# Designing a minibinder for a Tc5 transposase domain protein

The target is the transposase Tc5 C-terminal domain-containing protein from Araneus ventricosus.

Target sequence: MSSRDNHRAAENRAGLFALEFLYGLEKGPKKDVIDWCMSMNMIAKEYVCPTCGEKMVLCERNDISDGYHWVCRKFGMNAHHVRRNVRKGSWFDESKLSMPEILMITYLWAKKNIE

Starting binder sequence: DEKLYEIIDLEILYLAMSMFNLKHRIKRLKKRIKEKDDEDDEDDEDEEYEEEIKKLKIKYKITYKIIAILIKILNQ

A model of the two together, with the target as the first chain:
Amino acid sequence: MSSRDNHRAAENRAGLFALEFLYGLEKGPKKDVIDWCMSMNMIAKEYVCPTCGEKMVLCERNDISDGYHWVCRKFGMNAHHVRRNVRKGSWFDESKLSMPEILMITYLWAKKNIE
Amino acid sequence: DEKLYEIIDLEILYLAMSMFNLKHRIKRLKKRIKEKDDEDDEDDEDEEYEEEIKKLKIKYKITYKIIAILIKILNQ
Repeated sequence: MSSRDNHRAAENRAGLFALEFLYGLEKGPKKDVIDWCMSMNMIAKEYVCPTCGEKMVLCERNDISDGYHWVCRKFGMNAHHVRRNVRKGSWFDESKLSMPEILMITYLWAKKNIE
Repeated sequence: DEKLYEIIDLEILYLAMSMFNLKHRIKRLKKRIKEKDDEDDEDDEDEEYEEEIKKLKIKYKITYKIIAILIKILNQ
């Protein structure tokens, strides 16, 4: 490739890298989205059950958009079934959009509006 | 060169989300002050919340300016 072509490709990629990254997250495994958001401290990495105080378990749930939720389920004398979505308490909470979609909108807003 | 632009672009994403998270935290603190005004016993706690809000607003303004600088660098 010529030097001119390499500069043009680099400029285009640098200007769109975050969107390509987020699109890749959106189209990939939902666990990757959750893991990345946890690593960036955008959502909590763990929750404690309000009923029994034990750490909740991250379980797959294919009928929700995030694909996973926190669960504490106990049987017997102190039976309970507590569930918490992965977004609880975060900025992503209360939105029907996926977490990558919210991040894309946030990024585009910043690029367009911040001078 | 390309790696630097990619790092900067991801930093813009992180800072934009951090900026919106700061607004969310401020909104929640203002709501807690409003709810506590219905009770008789929280004057010192209200002052702590107002000081935290001031700190978060300063962080928001600084974050905004950093994003502006990074965007200008990417547009070179």

All structures and outcomes here come from computation, and none has been measured in an experiment.

## The first helix and the target's hydrophobic face

The first candidate changes the binder's Leu13 to Met and Tyr14 to Pro, and is predicted to bind worse than the starting design. Leu13 originally nestles against the target's Ala18, Leu22, Leu103 and Tyr107, and Tyr14 against its Met40. The variant has no reliable pose, so its contacts are unknown. Proline tends to break helices and is a natural suspect, though neither replacement is tested alone.

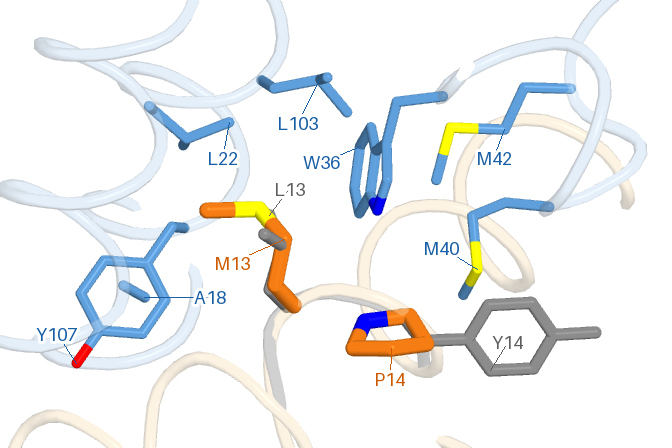
Leu13 to Met and Tyr14 to Pro, overlaid on the earlier pose near the target's Leu22, Met40, Leu103 and Tyr107, with old side chains gray, new ones orange and target residues blue. These views use one predicted model apiece and draw its polar contacts as dashes; the text counts only contacts that most of the models share.

With Asp9 to Leu and Met17 to Gln, modeling suggests that the binder loses affinity. Asp9 hydrogen-bonds to the target's Tyr107 and to the backbone of its Phe17 and Ala18, which a leucine side chain cannot do. Glutamine puts a polar group where Met17 meets the target's oily Met42, Trp91, Phe92 and Leu103. Either mismatch could explain why no convincing pose emerges.

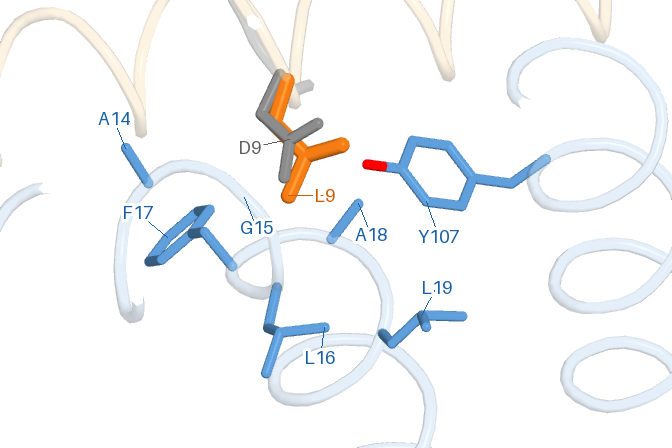
Asp9 to Leu, overlaid on the earlier pose near the target's Phe17, Ala18 and Tyr107.

Given Glu6 to Lys and Met17 to Phe, the binder's hold is expected to tighten. Lys6 lies against the target's Phe17 just as the glutamate does. The binder's new Phe17 keeps methionine's partners, and its Asn21 now reaches the target's Trp91. A rigid ring may fill this aromatic patch better, but the credit belongs to the pair, and both carry forward.

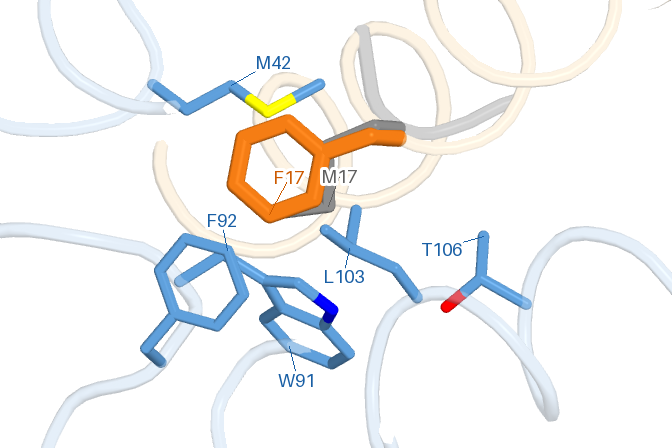
Met17 to Phe among the target's Met42, Trp91, Phe92 and Leu103.

Versus the best design so far, Leu13 to Phe with Phe20 to Ala is predicted to bind far worse. No dependable pose is found. Phenylalanine may crowd leucine's place against the target's Leu22, Leu103 and Tyr107, while alanine gives up the ring that covers its Trp91, Thr106 and Trp109.

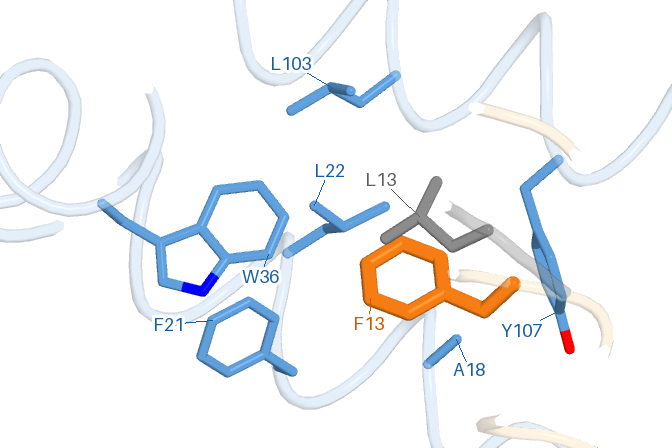
Leu13 to Phe beside the target's Leu22, Leu103 and Tyr107.

## Around the target's Ile114 and Arg13

Modeling suggests that the binder roughly retains its affinity when Ile67, on its second helix, changes to Leu. Both side chains rest on the target's Ile114, and their similar size and greasiness probably make the exchange easy here. Other contacts shift without a net benefit, and Ile67 stays.

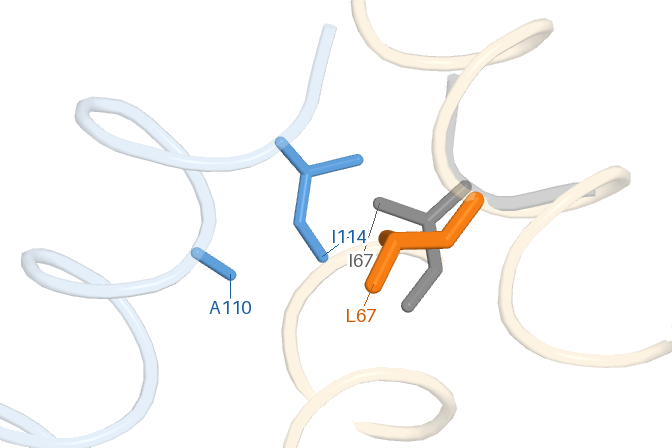
Ile67 to Leu near the target's Ala110 and Ile114.

With Glu2 to Ala and Ala16 to Arg in place, the binder's grip is expected to loosen greatly. Alanine cannot make Glu2's salt bridge to the target's Arg13. Ala16 only grazes the target's Thr106 and Ala110, but that gap may be too narrow for a long, charged arginine. Without a trustworthy pose, both explanations remain guesses.

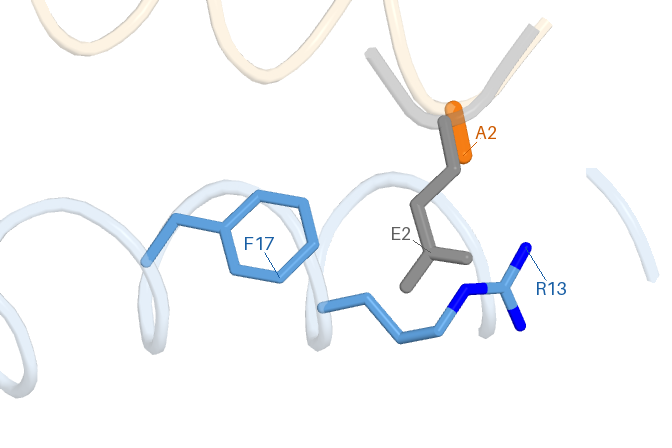
Glu2 to Ala, overlaid on the earlier pose beside the target's Arg13 and Phe17.

## The Trp91 and Trp36 ends of the hydrophobic face

Compared with the best design so far, His24 to Tyr is predicted to bind far better. Histidine touches only the target's Trp91. Tyrosine keeps that contact, spreads onto Gly89 and Ser90, and hydrogen-bonds to Asp93. The binder's Asn21 also gains a hydrogen bond to the Trp91 backbone. A larger ring with a polar tip seems to suit this spot, where a hydrophobic patch meets a polar rim. Tyr24 is kept.

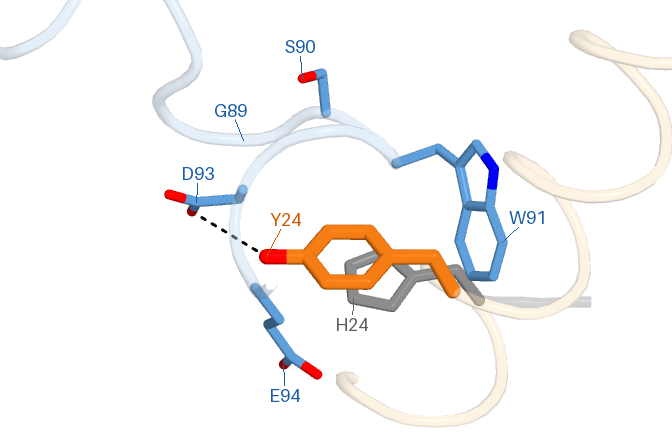
His24 to Tyr beside the target's Gly89, Ser90, Trp91 and Asp93.

With Leu10 to Phe and Ile12 to Val, modeling points to a gain in affinity. Phe10 retains leucine's contacts with the target's Phe17, Ala18 and Phe21, and extends to Trp36. The smaller Val12 stays on the target's Tyr107 but lets go of Lys111. The binder's Asp9 trades a salt bridge with Lys111 for hydrogen bonds to the backbone of the target's Gly15 and Leu16. Fuller aromatic packing and a better-seated Asp9 may both help, and the two replacements go forward together.

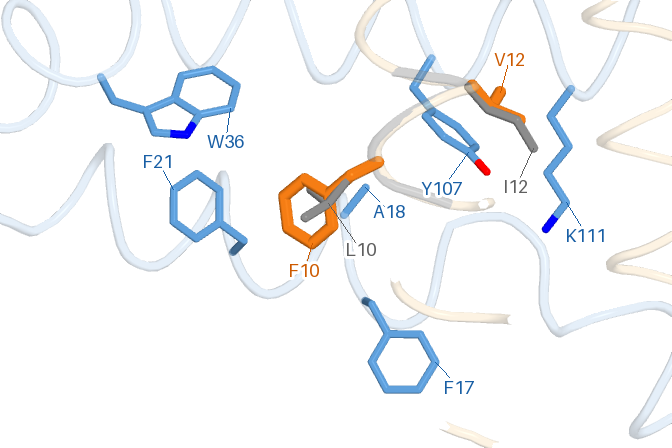
Leu10 to Phe and Ile12 to Val with the target's Phe17, Phe21, Trp36, Tyr107 and Lys111.

Once Asn21 changes to Asp, the binder's hold is expected to weaken. Both residues touch the target's Trp91 and hydrogen-bond to its backbone. Farther away, however, the binder's Asp9 loses its bonds to Gly15 and Leu16, and its Phe10 leaves Trp36. A negative charge may be unwelcome near the target's Asp93 and Glu94, though the local contacts do not show why. Asn21 stays.

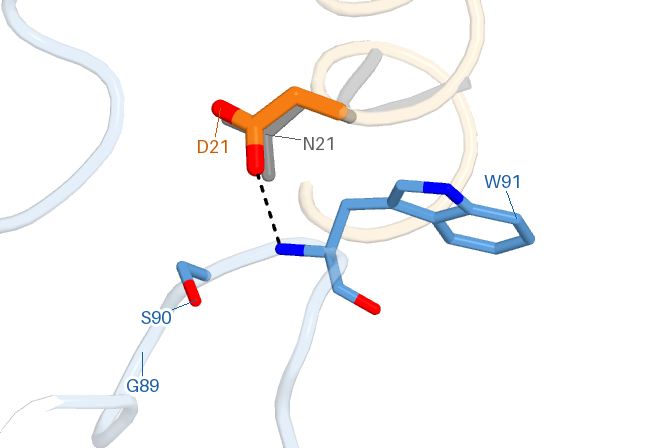
Asn21 to Asp beside the target's Gly89, Ser90 and Trp91.

## The second helix and the Trp109 side

Against the best design so far, Thr63 to Tyr with Ile67 to Leu is predicted to bind far worse. Neither residue at position 63 makes steady contact with the target, and Leu67 still meets its Ile114, so these contacts leave the drop unexplained. Suspicion leans toward Tyr63, although Leu67 was neutral only in an earlier design.

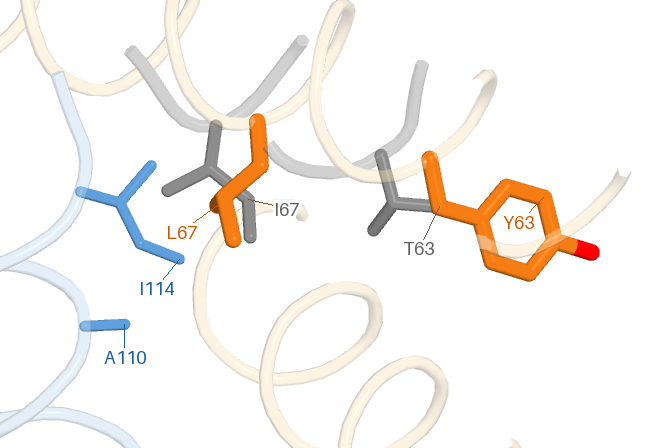
Ile67 to Leu, from the candidate that also has Thr63 to Tyr, near the target's Ala110 and Ile114.

Modeling suggests a large loss of affinity with Phe20 to Leu and Ala68 to Lys. Leu20 reaches the same target residues, Trp91, Thr106 and Trp109, but offers no flat ring to the tryptophans. Ala68 sits against the target's Glu115, whereas lysine forms no salt bridge there and merely brushes Ile114. The binder's Tyr64 also loses its hydrogen bond to the target's Asn113 backbone, so the longer side chain may be unsettling the second helix.

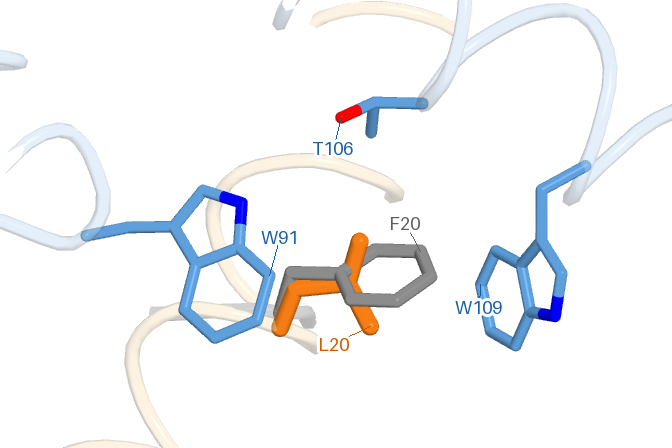
Phe20 to Leu among the target's Trp91, Thr106 and Trp109.

With Tyr64 to Val alone, the binder's grip is expected to slacken. Tyrosine lies on the target's Ile114 and hydrogen-bonds to its Asn113 backbone. Valine has no hydroxyl and hardly reaches Ile114, which suggests that length and a polar tip are useful here.

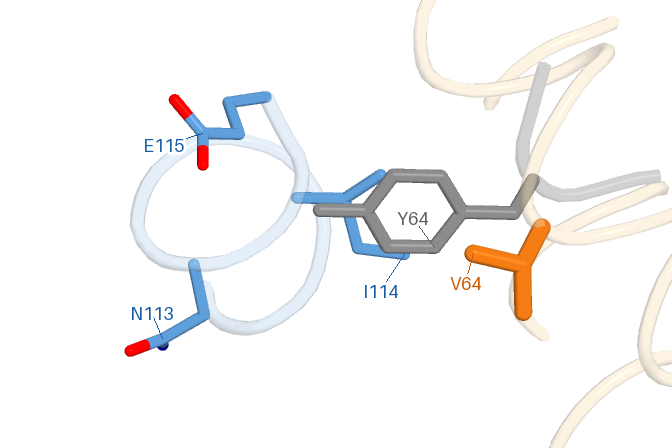
Tyr64 to Val beside the target's Asn113, Ile114 and Glu115.

Relative to the best design so far, Phe20 to Leu with Ile67 to Leu is predicted to bind worse. Both positions keep their partners, but the binder again loses contacts with the target's Gly15, Leu16 and Trp36. Every candidate lacking the ring at position 20 has fallen behind, which hints that it matters, although it is never changed alone.

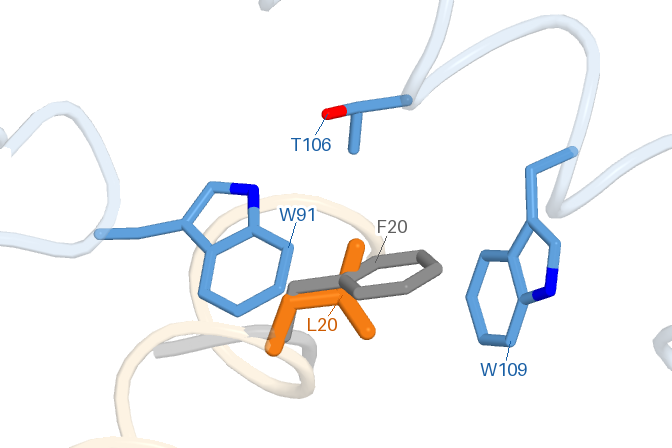
Phe20 to Leu facing the target's Trp91, Thr106 and Trp109.

## The edges of the interface

Modeling suggests that affinity falls sharply with Tyr14 to Ala and Asn75 to Met. Tyr14 leans on the target's Met40, which alanine scarcely touches. Asn75 sits against the target's Ala10 and Glu11 and hydrogen-bonds to its Ala14 backbone, while methionine abandons these and only skims Lys111. Either lost foothold could contribute.

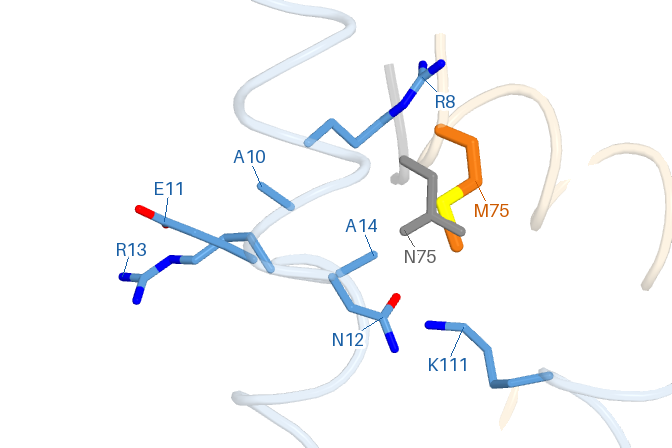
Asn75 to Met near the target's Ala10, Glu11, Ala14 and Lys111.

If the binder carries Leu22 to Ser and Ile67 to Leu, its hold is expected to loosen. Position 22 has no steady target contact before or after, and Leu67 remains on the target's Ile114. Serine may make the helix less stable, but Leu67 could also fit this design less well than the earlier one.

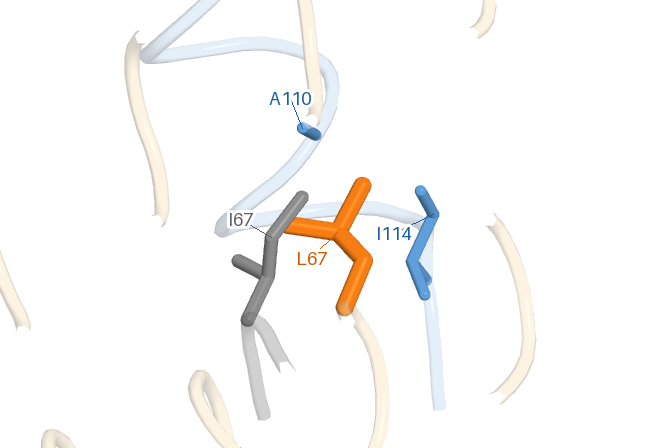
Ile67 to Leu next to the target's Ala110 and Ile114.

Versus the best design so far, Asn21 to Asp with Lys59 to Leu is predicted to bind far worse. Asp21 still bonds to the target's Trp91 backbone, and position 59 makes no lasting target contact in either form. The drop exceeds that from Asp21 alone, so Leu59 probably adds a cost that its contacts do not explain.

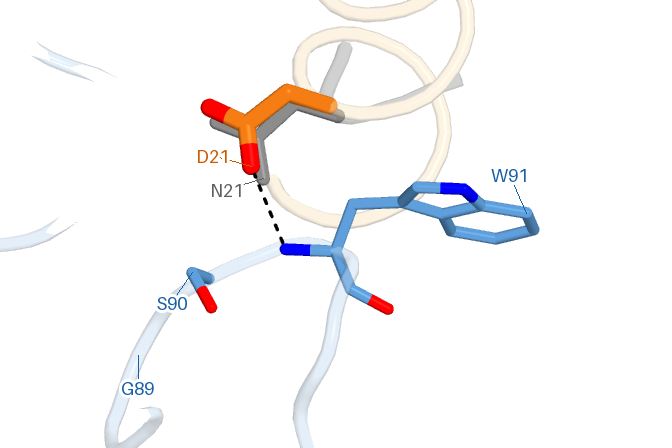
Asn21 to Asp near the target's Gly89, Ser90 and Trp91.

With Tyr14 to Phe and Asn21 to Asp, modeling indicates a large loss of affinity. Phe14 still rests on the target's Met40 and Asp21 on its Trp91, while contacts with Gly15, Leu16 and Trp36 again disappear. Since Asp21 alone costs less, the tyrosine hydroxyl may matter, even though it has no evident bonding partner on the target.

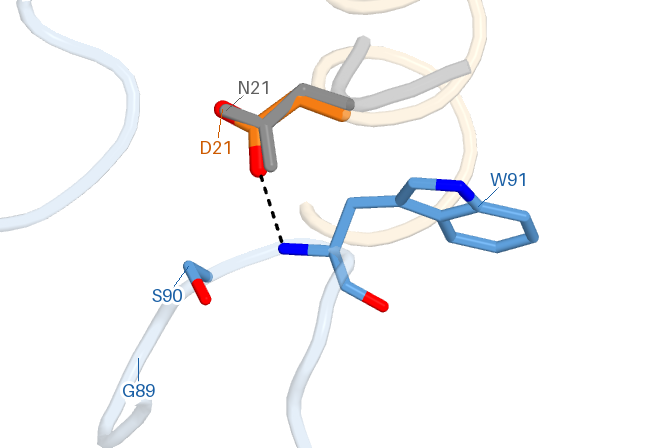
Asn21 to Asp alongside the target's Gly89, Ser90 and Trp91.

## What this target wants from a binder

The best design overall combines Glu6 to Lys, Leu10 to Phe, Ile12 to Val, Met17 to Phe and His24 to Tyr. It has a confidently modeled interface and is predicted to bind far better than the starting design.

Final binder sequence: DEKLYKIIDFEVLYLAFSMFNLKYRIKRLKKRIKEKDDEDDEDDEDEEYEEEIKKLKIKYKITYKIIAILIKILNQ

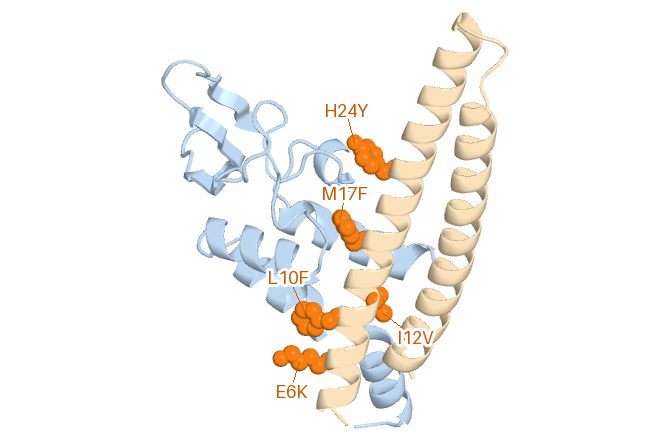
The final complex, with the target pale blue, the binder pale orange and the side chains that differ from the start as orange spheres.

The predictions favor a first helix that lays aromatic rings along the target's hydrophobic face. The binder's Phe10 reaches toward Trp36, its Phe17 meets Trp91 and Phe92, and its Phe20 covers Trp91 and Trp109. Between them, the favored design keeps a medium-sized Leu13 and small residues at positions 12 and 16, though these preferences rest on paired replacements.

At the margins, the models favor side chains that can both pack and hydrogen-bond. The clearest case is the binder's Tyr24, which in the final model lies against the target's Ser90, Trp91 and Glu94. The binder's Asp9, Asn21, Tyr64 and Asn75 all grip target backbone, and its Tyr14 covers the target's Met40.

The predictions argue against a negative charge at binder position 21 and a short side chain at 64. More tentatively, they discourage proline within the first helix, long charged residues at 16 or 68, and removing the ring at 20. Even positions with no steady target contact, such as 22, 59 and 63, should not be assumed free to change.